# An antibody Fv against an actinomycete carrier domain

The target is a carrier domain-containing protein from Actinomycetes, possibly a single domain of it.

Target sequence: MEDVHRVLTDIGLDPAILEEAGPHARLRAELGLDSVETTDLQLELGKRFGLDIDLWDREDYTLADLAGRIAAAGSRP

Starting Fv: VH: EVQLQESGTELVKPGASVKISCKASGYTSKRLVLHWVKQRPEQGLEWIGYINVGKGETKYNEKFKVKATLTADQSSSTAYMQLNSLTSEDSAVYFCKRPPLTGGSKEYWGQGTTLTVSS VL: DIELTQSPSSLSASLGGKVTITCKASQDVKNSIGWYQHKPGKGPRLLIHYTSTLQPGIPSRFRGSGSGRDYSFSISNLEGGDIATYYCLQDHQDDTFGGGTKLEIK

Modelled complex:
């Protein structure tokens, strides 16, 4: 979870909102990421953690979803 | 203490358009996403969509994509929903809401706007 | 699109009793189910978020459980103030409400 909060803070989310948010807060529908921020986040997750994740279209990921995906990616040497 | 204040009750004729407002107050965050819900006694609750008030971006339930247009005024923290080509099926109570940020956050609702479409 | 099948559509129960309402999704919703109370003349009120998390001020006699496609909601020690219509909501993919359950207490 700390990795998720760090990436989102670096993208421009207020740390105070992230402290209020629970693990099931949705990125766009609840935390209010826009299209540019979603693109930036997707690129940063690829760069930092090697994730191949689609943050667009039919799914609005939660903080817990991202944390789980980062943890799964860390199982790769 | 977040408060959502909707515009008043509307009585309109078939074929007309109406614009409902939802003004948010009592918070300091720059990030505000407001959702719209339609309530009819026999059909229950239906999600219409949301708008990111600060950024102007929207997402719609496919069923409402033609019927509803969501807009916002960032400077007044106000969201708007325009309903077009009104029919009796559009007679309902329309709520705006701010969903909870999970982990104990409250969900906030407007008082509802009653729309009556009568011939 | 995800469909929610809520059962039953209506219930009648006694004061002090217990009722259970179910909500079945057309696909896995990853525990992203909320439960709402709606009383005539008032706006809906969120009772439970993310399957089982009580909202602030909601008594623990309201409970939720489930996983995958199958979710349950119960009210214990029924009070007259529990007369309402109850809805499930999935917010895994867009938002979809269940059809509602009208609760009467006799």
């Amino acid at each position: 979870m700390e990795d998720v909060h760090r990436v989102l803070t670096d993208i421009g989310l207020d740390p105070a909102i992230l402290e209020e948010a629970g693990p099931h807060a949705r990125l766009r529908a609840e935390l209010g990421l826009d299209s540019v921020e979603t693109t930036d986040l997707q690129l940063e997750l690829g760069k930092r953690f090697g994730l191949d994740i689609d943050l667009w279209d039919r799914e609005d990921y939660t903080l817990a979803d991202l944390a789980g995906r980062i943890a799964a990616a860390g199982s790769r040497p | 203490e977040v408060q959502l204040q909707e515009s008043g009750t509307e009585l309109v004729k078939p074929g007309a358009s109406v614009k409902i407002s939802c003004k948010a107050s009592g918070y300091t965050s720059k990030r505000l996403v407001l959702h719209w819900v339609k309530q009819r006694p026999e059909q229950g609750l239906e999600w219409i969509g949301y708008i990111n008030v600060g950024k102007g971006e929207t997402k719609y339930n496919e069923k409402f994509k033609v019927k509803a247009t969501l807009t916002a005024d960032q400077s007044s923290s106000t969201a708007y929903m325009q309903l077009n080509s009104l029919t009796s099926e559009d007679s309902a109570v329309y709520f705006c809401k701010r969903p909870p940020l999970t982990g104990g956050s409250k969900e906030y609702w407007g008082q509802g706007t009653t729309l009556t479409v009568s011939s | 699109d995800i469909e929610l099948t809520q059962s039953p559509s209506s219930l009648s129960a006694s004061l002090g009793g217990k009722v259970t309402i179910t909500c079945k999704a057309s696909q896995d919703v990853k525990n992203s189910i909320g439960w709402y109370q709606h009383k005539p003349g008032k706006g809906p009120r969120l009772l439970i978020h993310y399957t089982s998390t009580l909202q602030p001020g909601i008594p623990s006699r309201f409970r939720g459980s489930g996983s995958g496609r199958d979710y349950s909601f119960s009210i214990s020690n029924l009070e007259g103030g529990d007369i309402a219509t109850y809805y499930c909501l999935q917010d895994h993919q867009d938002d979809t409400f269940g059809g509602g359950t009208k609760l009467e207490i006799k």

The structures and binding effects described here are all computed, not measured. HC and LC mark the binder's heavy and light chains, each numbered sequentially. The reference is the best design so far.

The starting Fv sits mostly on target loops. HC V33, H35, Y50 and N52 meet target A29 and G32, while HC R31, K55 and E57 reach target D34, S35 and E37. CDR-H3 rests against target G22 and E30, and the LC meets target H24 and R26.

## 1. HC K59->N

The HC K59->N mutant is predicted to bind about as strongly as the reference. Neither side chain at this CDR-H2 position keeps a steady target contact, which probably explains the tolerance. Elsewhere, the salt bridge from HC K55 to target E37 and some CDR-H3 packing disappear without evident cost. The swap is not kept.

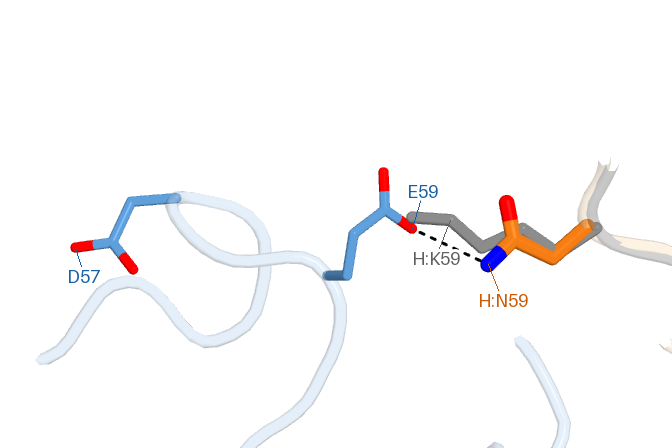
HC K59->N near target D57 and E59, with the old side chain gray, the new one orange and target residues blue. Here and below, any dashes link polar atoms that lie close in one sampled model; only those that persist from model to model count as bonds in the text.

## 2. HC R31->H and LC H92->Y

With HC R31->H and LC H92->Y together, predicted affinity increases. In CDR-H1, R31 packs on target L13, hydrogen-bonds to the G32 backbone and forms a salt bridge with E37. Histidine packs against target L13, I17 and G32 and hydrogen-bonds to E37 and the D14 backbone.

In CDR-L3, H92 only grazes target E59, and tyrosine finds no steady partner. Nearby, HC Y27, S29 and Y50 gain contacts with target I17, D14 and R28, respectively. The compact ring at HC 31 may fit better, but neither swap is tested alone. Both enter the reference.

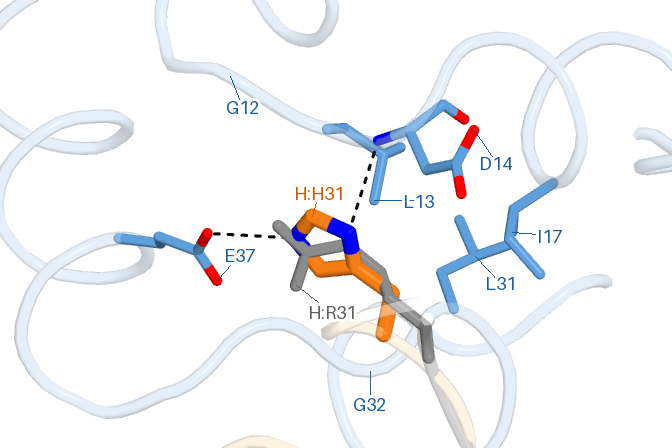
HC R31->H among target G12, L13, D14, I17, L31, G32 and E37.

## 3. HC E57->I

The prediction for HC E57->I is a steep decline from the reference. Despite lying near the like-charged target D34, this CDR-H2 glutamate packs on D34 and S35 and hydrogen-bonds to both the backbone and side chain of S35. Isoleucine cannot supply those bonds, a plausible cause, although the mutant has no reliable pose to inspect. E57 stays.

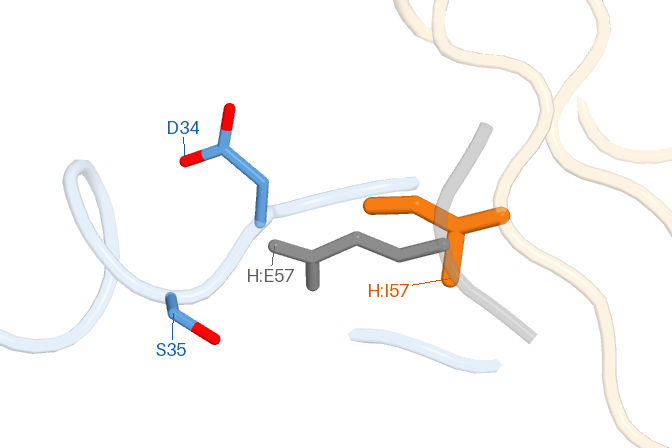
HC E57->I beside target D34 and S35.

## 4. HC S29->D and LC Y50->F

The mutant carrying HC S29->D and LC Y50->F is expected to bind far less strongly than the reference, and its placement is uncertain. HC S29 in CDR-H1 hydrogen-bonds to target D14, so aspartate could replace a donor with a repelling charge. LC Y50 in CDR-L2 packs on target H24, and phenylalanine retains the ring without the hydroxyl. The two effects cannot be separated, and both swaps are dropped.

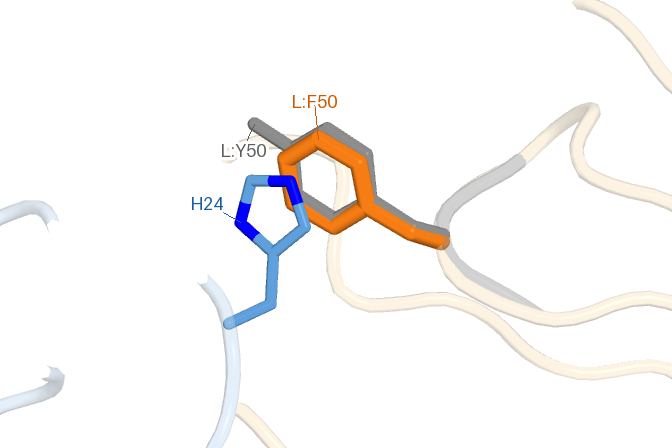
LC Y50->F near target H24, with the mutant laid onto the earlier design's pose.

## 5. HC E57->H

As a result of HC E57->H, computed affinity falls sharply. No dependable pose emerges. Histidine can hydrogen-bond, but it probably cannot match the reach and geometry of the carboxylate at target S35. Polarity alone seems insufficient, and the reference is unchanged.

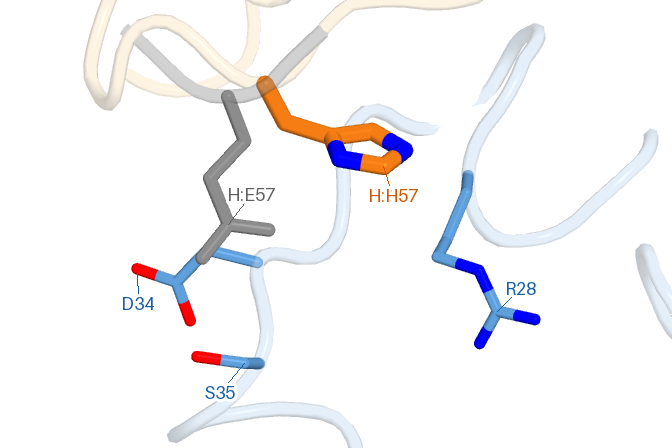
HC E57->H with target R28, D34 and S35.

## 6. HC N52->R

HC N52->R brings a large predicted decline from the reference. The CDR-H2 asparagine hydrogen-bonds to the backbone of target G32, whereas arginine only packs there. HC S29 also loses its bond to target D14, and HC Y50 its packing on target R28. New contacts, including a salt bridge from HC K30 to target E37, do not compensate. The long side chain likely disturbs a close fit, and N52 stays.

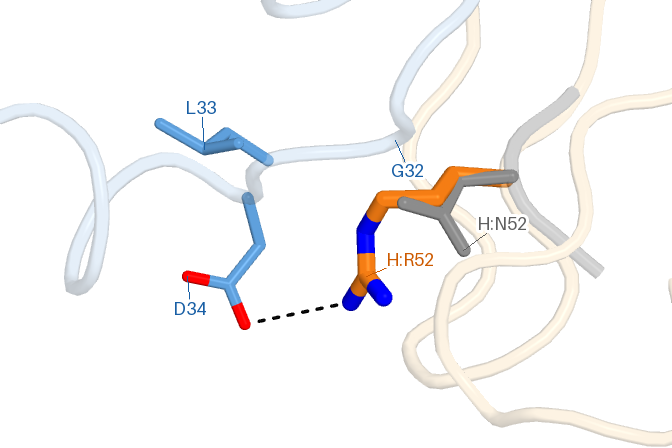
HC N52->R beside target G32, L33 and D34.

## 7. HC N52->D

The HC N52->D mutant is modelled as binding much more weakly than the reference. Its pose is unresolved. Aspartate matches asparagine in size but lacks the amide donor and brings negative charge toward an acidic loop. Together with the arginine result, this suggests that the bond to target G32 needs a small, neutral partner. The swap is discarded.

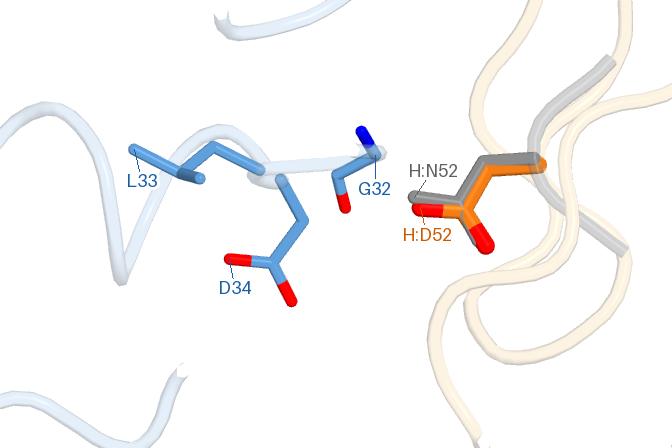
HC N52->D beside target G32, L33 and D34.

## 8. LC D91->T

Following LC D91->T, predicted affinity rises. Both residues at this CDR-L3 position pack on target R26 and hydrogen-bond to it through their own backbone. Aspartate, however, puts a negative charge close to target E30. Threonine appears to relieve that repulsion while preserving the useful contacts, and this mutant becomes the reference.

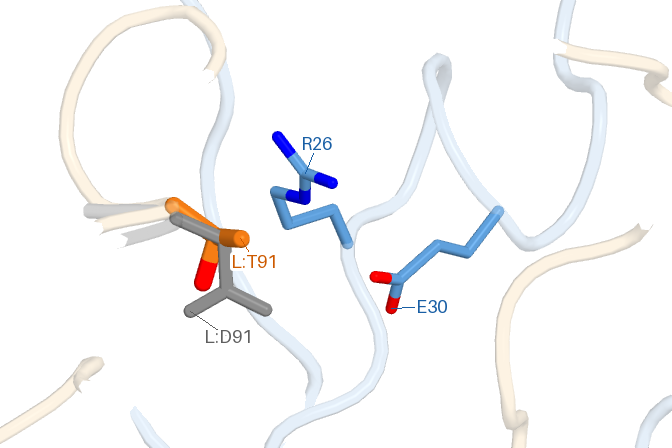
LC D91->T with target R26 and E30.

## 9. HC Y50->W

For HC Y50->W, the prediction shows no real departure from the reference. The CDR-H2 tyrosine packs on target A29, and tryptophan covers both A29 and R28. The larger ring fits but brings no clear benefit, so tyrosine is retained.

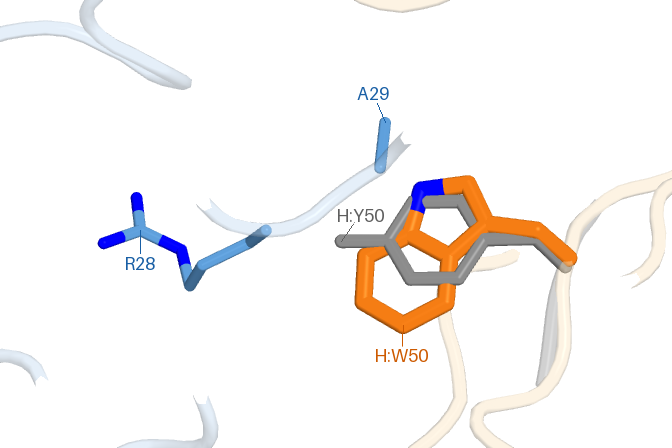
HC Y50->W against target R28 and A29.

## 10. HC E57->L

The HC E57->L mutant is predicted to bind less strongly than the reference. Leucine still packs on target D34 but loses every contact with S35, and a contact between LC Y92 and target R58 also goes. The S35 hydrogen bonds seem worth more than relief from the nearby like charge. The contacts do not explain why this drop is milder than with isoleucine or histidine. E57 stays.

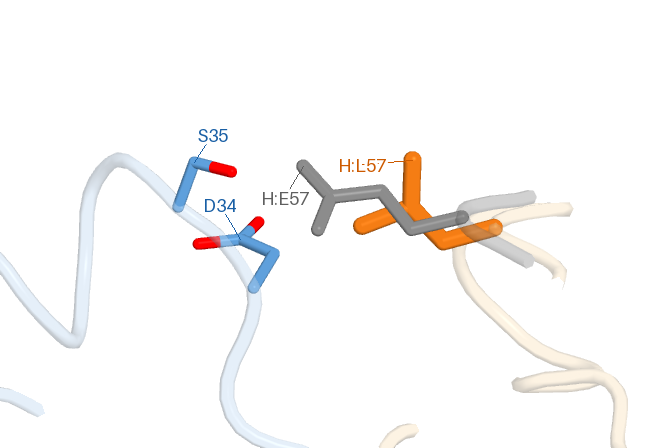
HC E57->L beside target D34 and S35.

## 11. LC Y92->L

With LC Y92->L, computed affinity holds about level. In the current reference, tyrosine packs on target R58, while leucine only brushes R58 and E59. HC K55 also loses its salt bridges to target D34 and E37, suggesting that neither these nor the tyrosine packing is decisive. The swap is not adopted.

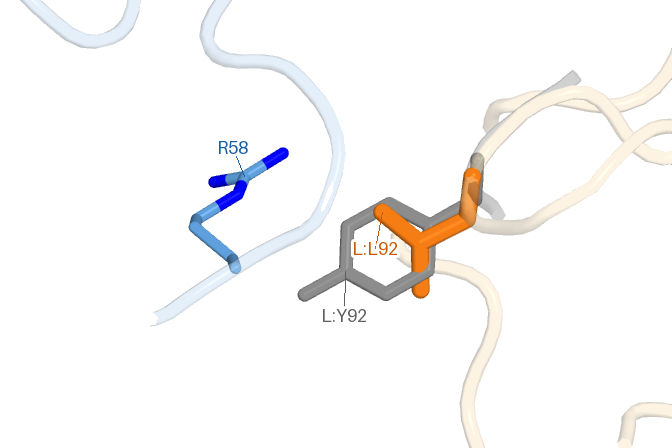
LC Y92->L near target R58.

## 12. HC H35->L

Predicted binding for HC H35->L falls far below the reference. The histidine, in CDR-H1, hydrogen-bonds to the backbone of target A29. Leucine has no polar group to do this and makes no steady contact, and LC Y92 slips off target R58. The lost backbone bond is the likeliest cause, and H35 stays.

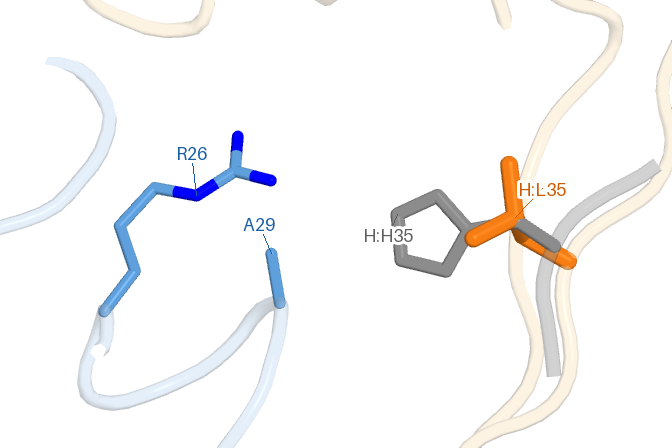
HC H35->L with target R26 and A29.

## 13. HC T102->S

The HC T102->S mutant is expected to bind more strongly than the reference. Threonine in CDR-H3 only skims target E20, A21 and G22, whereas serine hydrogen-bonds to the E20 backbone. HC S105 also gains a bond to target E20 and HC L101 packs on target L31, although LC Y92 leaves target R58. Removing the methyl group may let the loop settle closer. The swap joins the reference.

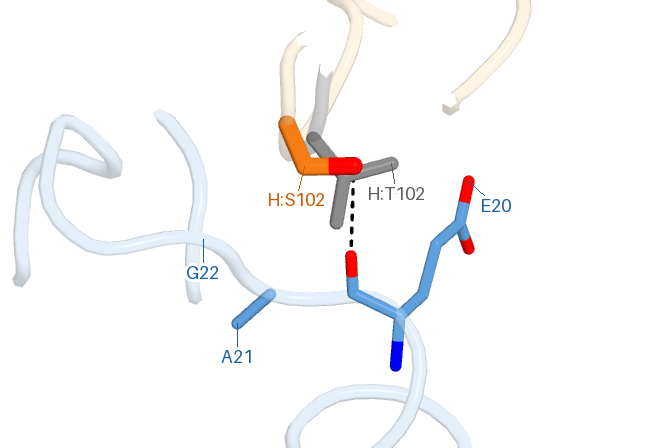
HC T102->S beside target E20, A21 and G22.

## 14. LC T91->D

As a result of LC T91->D, predicted affinity decreases. The contacts with target R26 persist, but the like charge near target E30 returns. CDR-H3 also shifts toward target A21, H24 and A25, giving up the HC S102 bond to E20 and the HC L101 packing on L31. The reversal supports the repulsion inferred in mutant 8, and T91 stays.

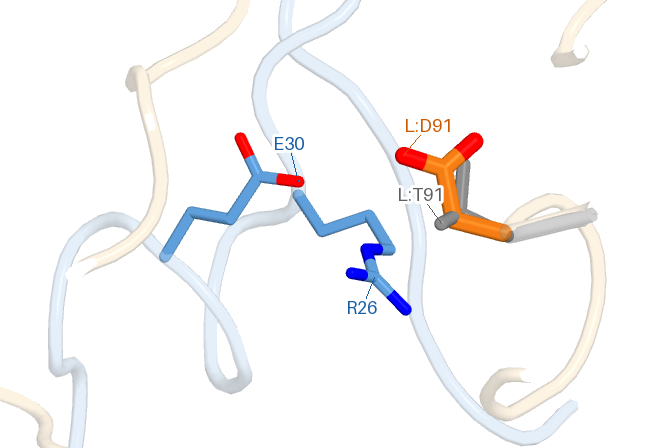
LC T91->D with target R26 and E30.

## 15. HC L101->A

HC L101->A gives a predicted decline from the reference. The CDR-H3 leucine packs on target I17, E20, E30 and L31 and makes a backbone-to-backbone hydrogen bond with G22. Alanine holds no steady contact. HC S102 and S105 lose their bonds to target E20, and HC Y50 leaves target R28. Leucine's bulk probably anchors the loop, and it is retained.

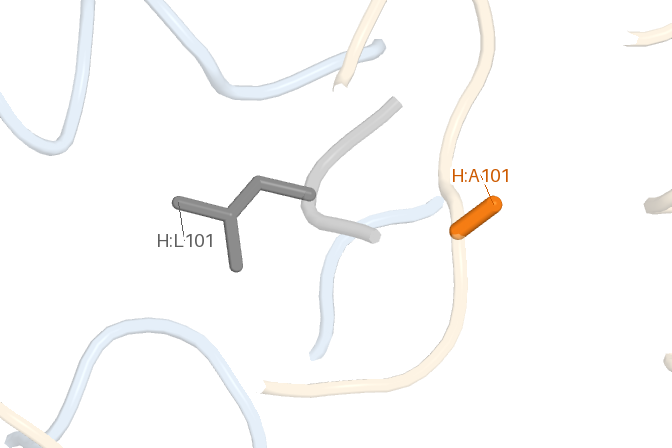
HC L101->A, with the old binder laid onto the new pose and no target residue close enough to draw.

## The final design and what the target favors

The best design overall is mutant 13, carrying HC R31->H, HC T102->S, LC D91->T and LC H92->Y. It is predicted to bind far better than the starting Fv, with a confidently modelled interface.

Final Fv: VH: EVQLQESGTELVKPGASVKISCKASGYTSKHLVLHWVKQRPEQGLEWIGYINVGKGETKYNEKFKVKATLTADQSSSTAYMQLNSLTSEDSAVYFCKRPPLSGGSKEYWGQGTTLTVSS VL: DIELTQSPSSLSASLGGKVTITCKASQDVKNSIGWYQHKPGKGPRLLIHYTSTLQPGIPSRFRGSGSGRDYSFSISNLEGGDIATYYCLQTYQDDTFGGGTKLEIK

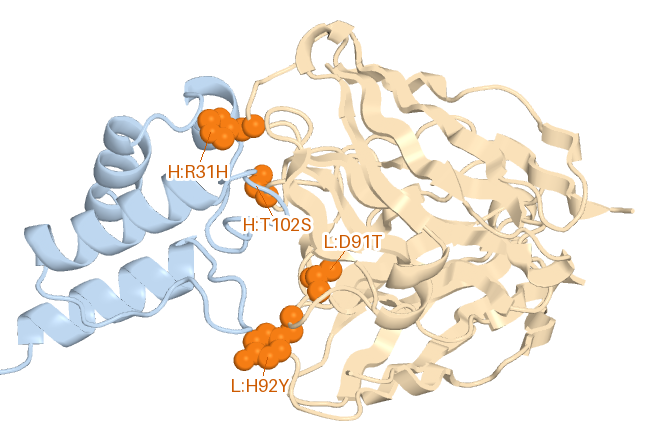
The final complex, with the target pale blue, the binder pale orange and side chains that differ from the start as orange spheres.

The predictions favor well-placed hydrogen bonds to the target's loops and helix ends: histidine at HC 35 for the A29 backbone, asparagine at HC 52 for the G32 backbone, and glutamate at HC 57 for S35. In CDR-H3, they favor leucine's hydrophobic bulk at HC 101 against target I17 and L31, with a small serine at HC 102 for the E20 backbone. LC 91 does better with neutral threonine beside target R26 and E30. Histidine at HC 31 fits between target L13 and E37, though its benefit is seen only alongside LC Y92.

HC 59 and LC 92 tolerate the single swaps tried, and HC 50 accepts either tyrosine or tryptophan. The predictions argue against trading the key hydrogen bonds for hydrophobic contact, trimming HC 101, or putting a charge at HC 52 or an acid at LC 91. On this acidic target, a binder carboxylate can still be worthwhile where it makes specific bonds, as HC E57 does.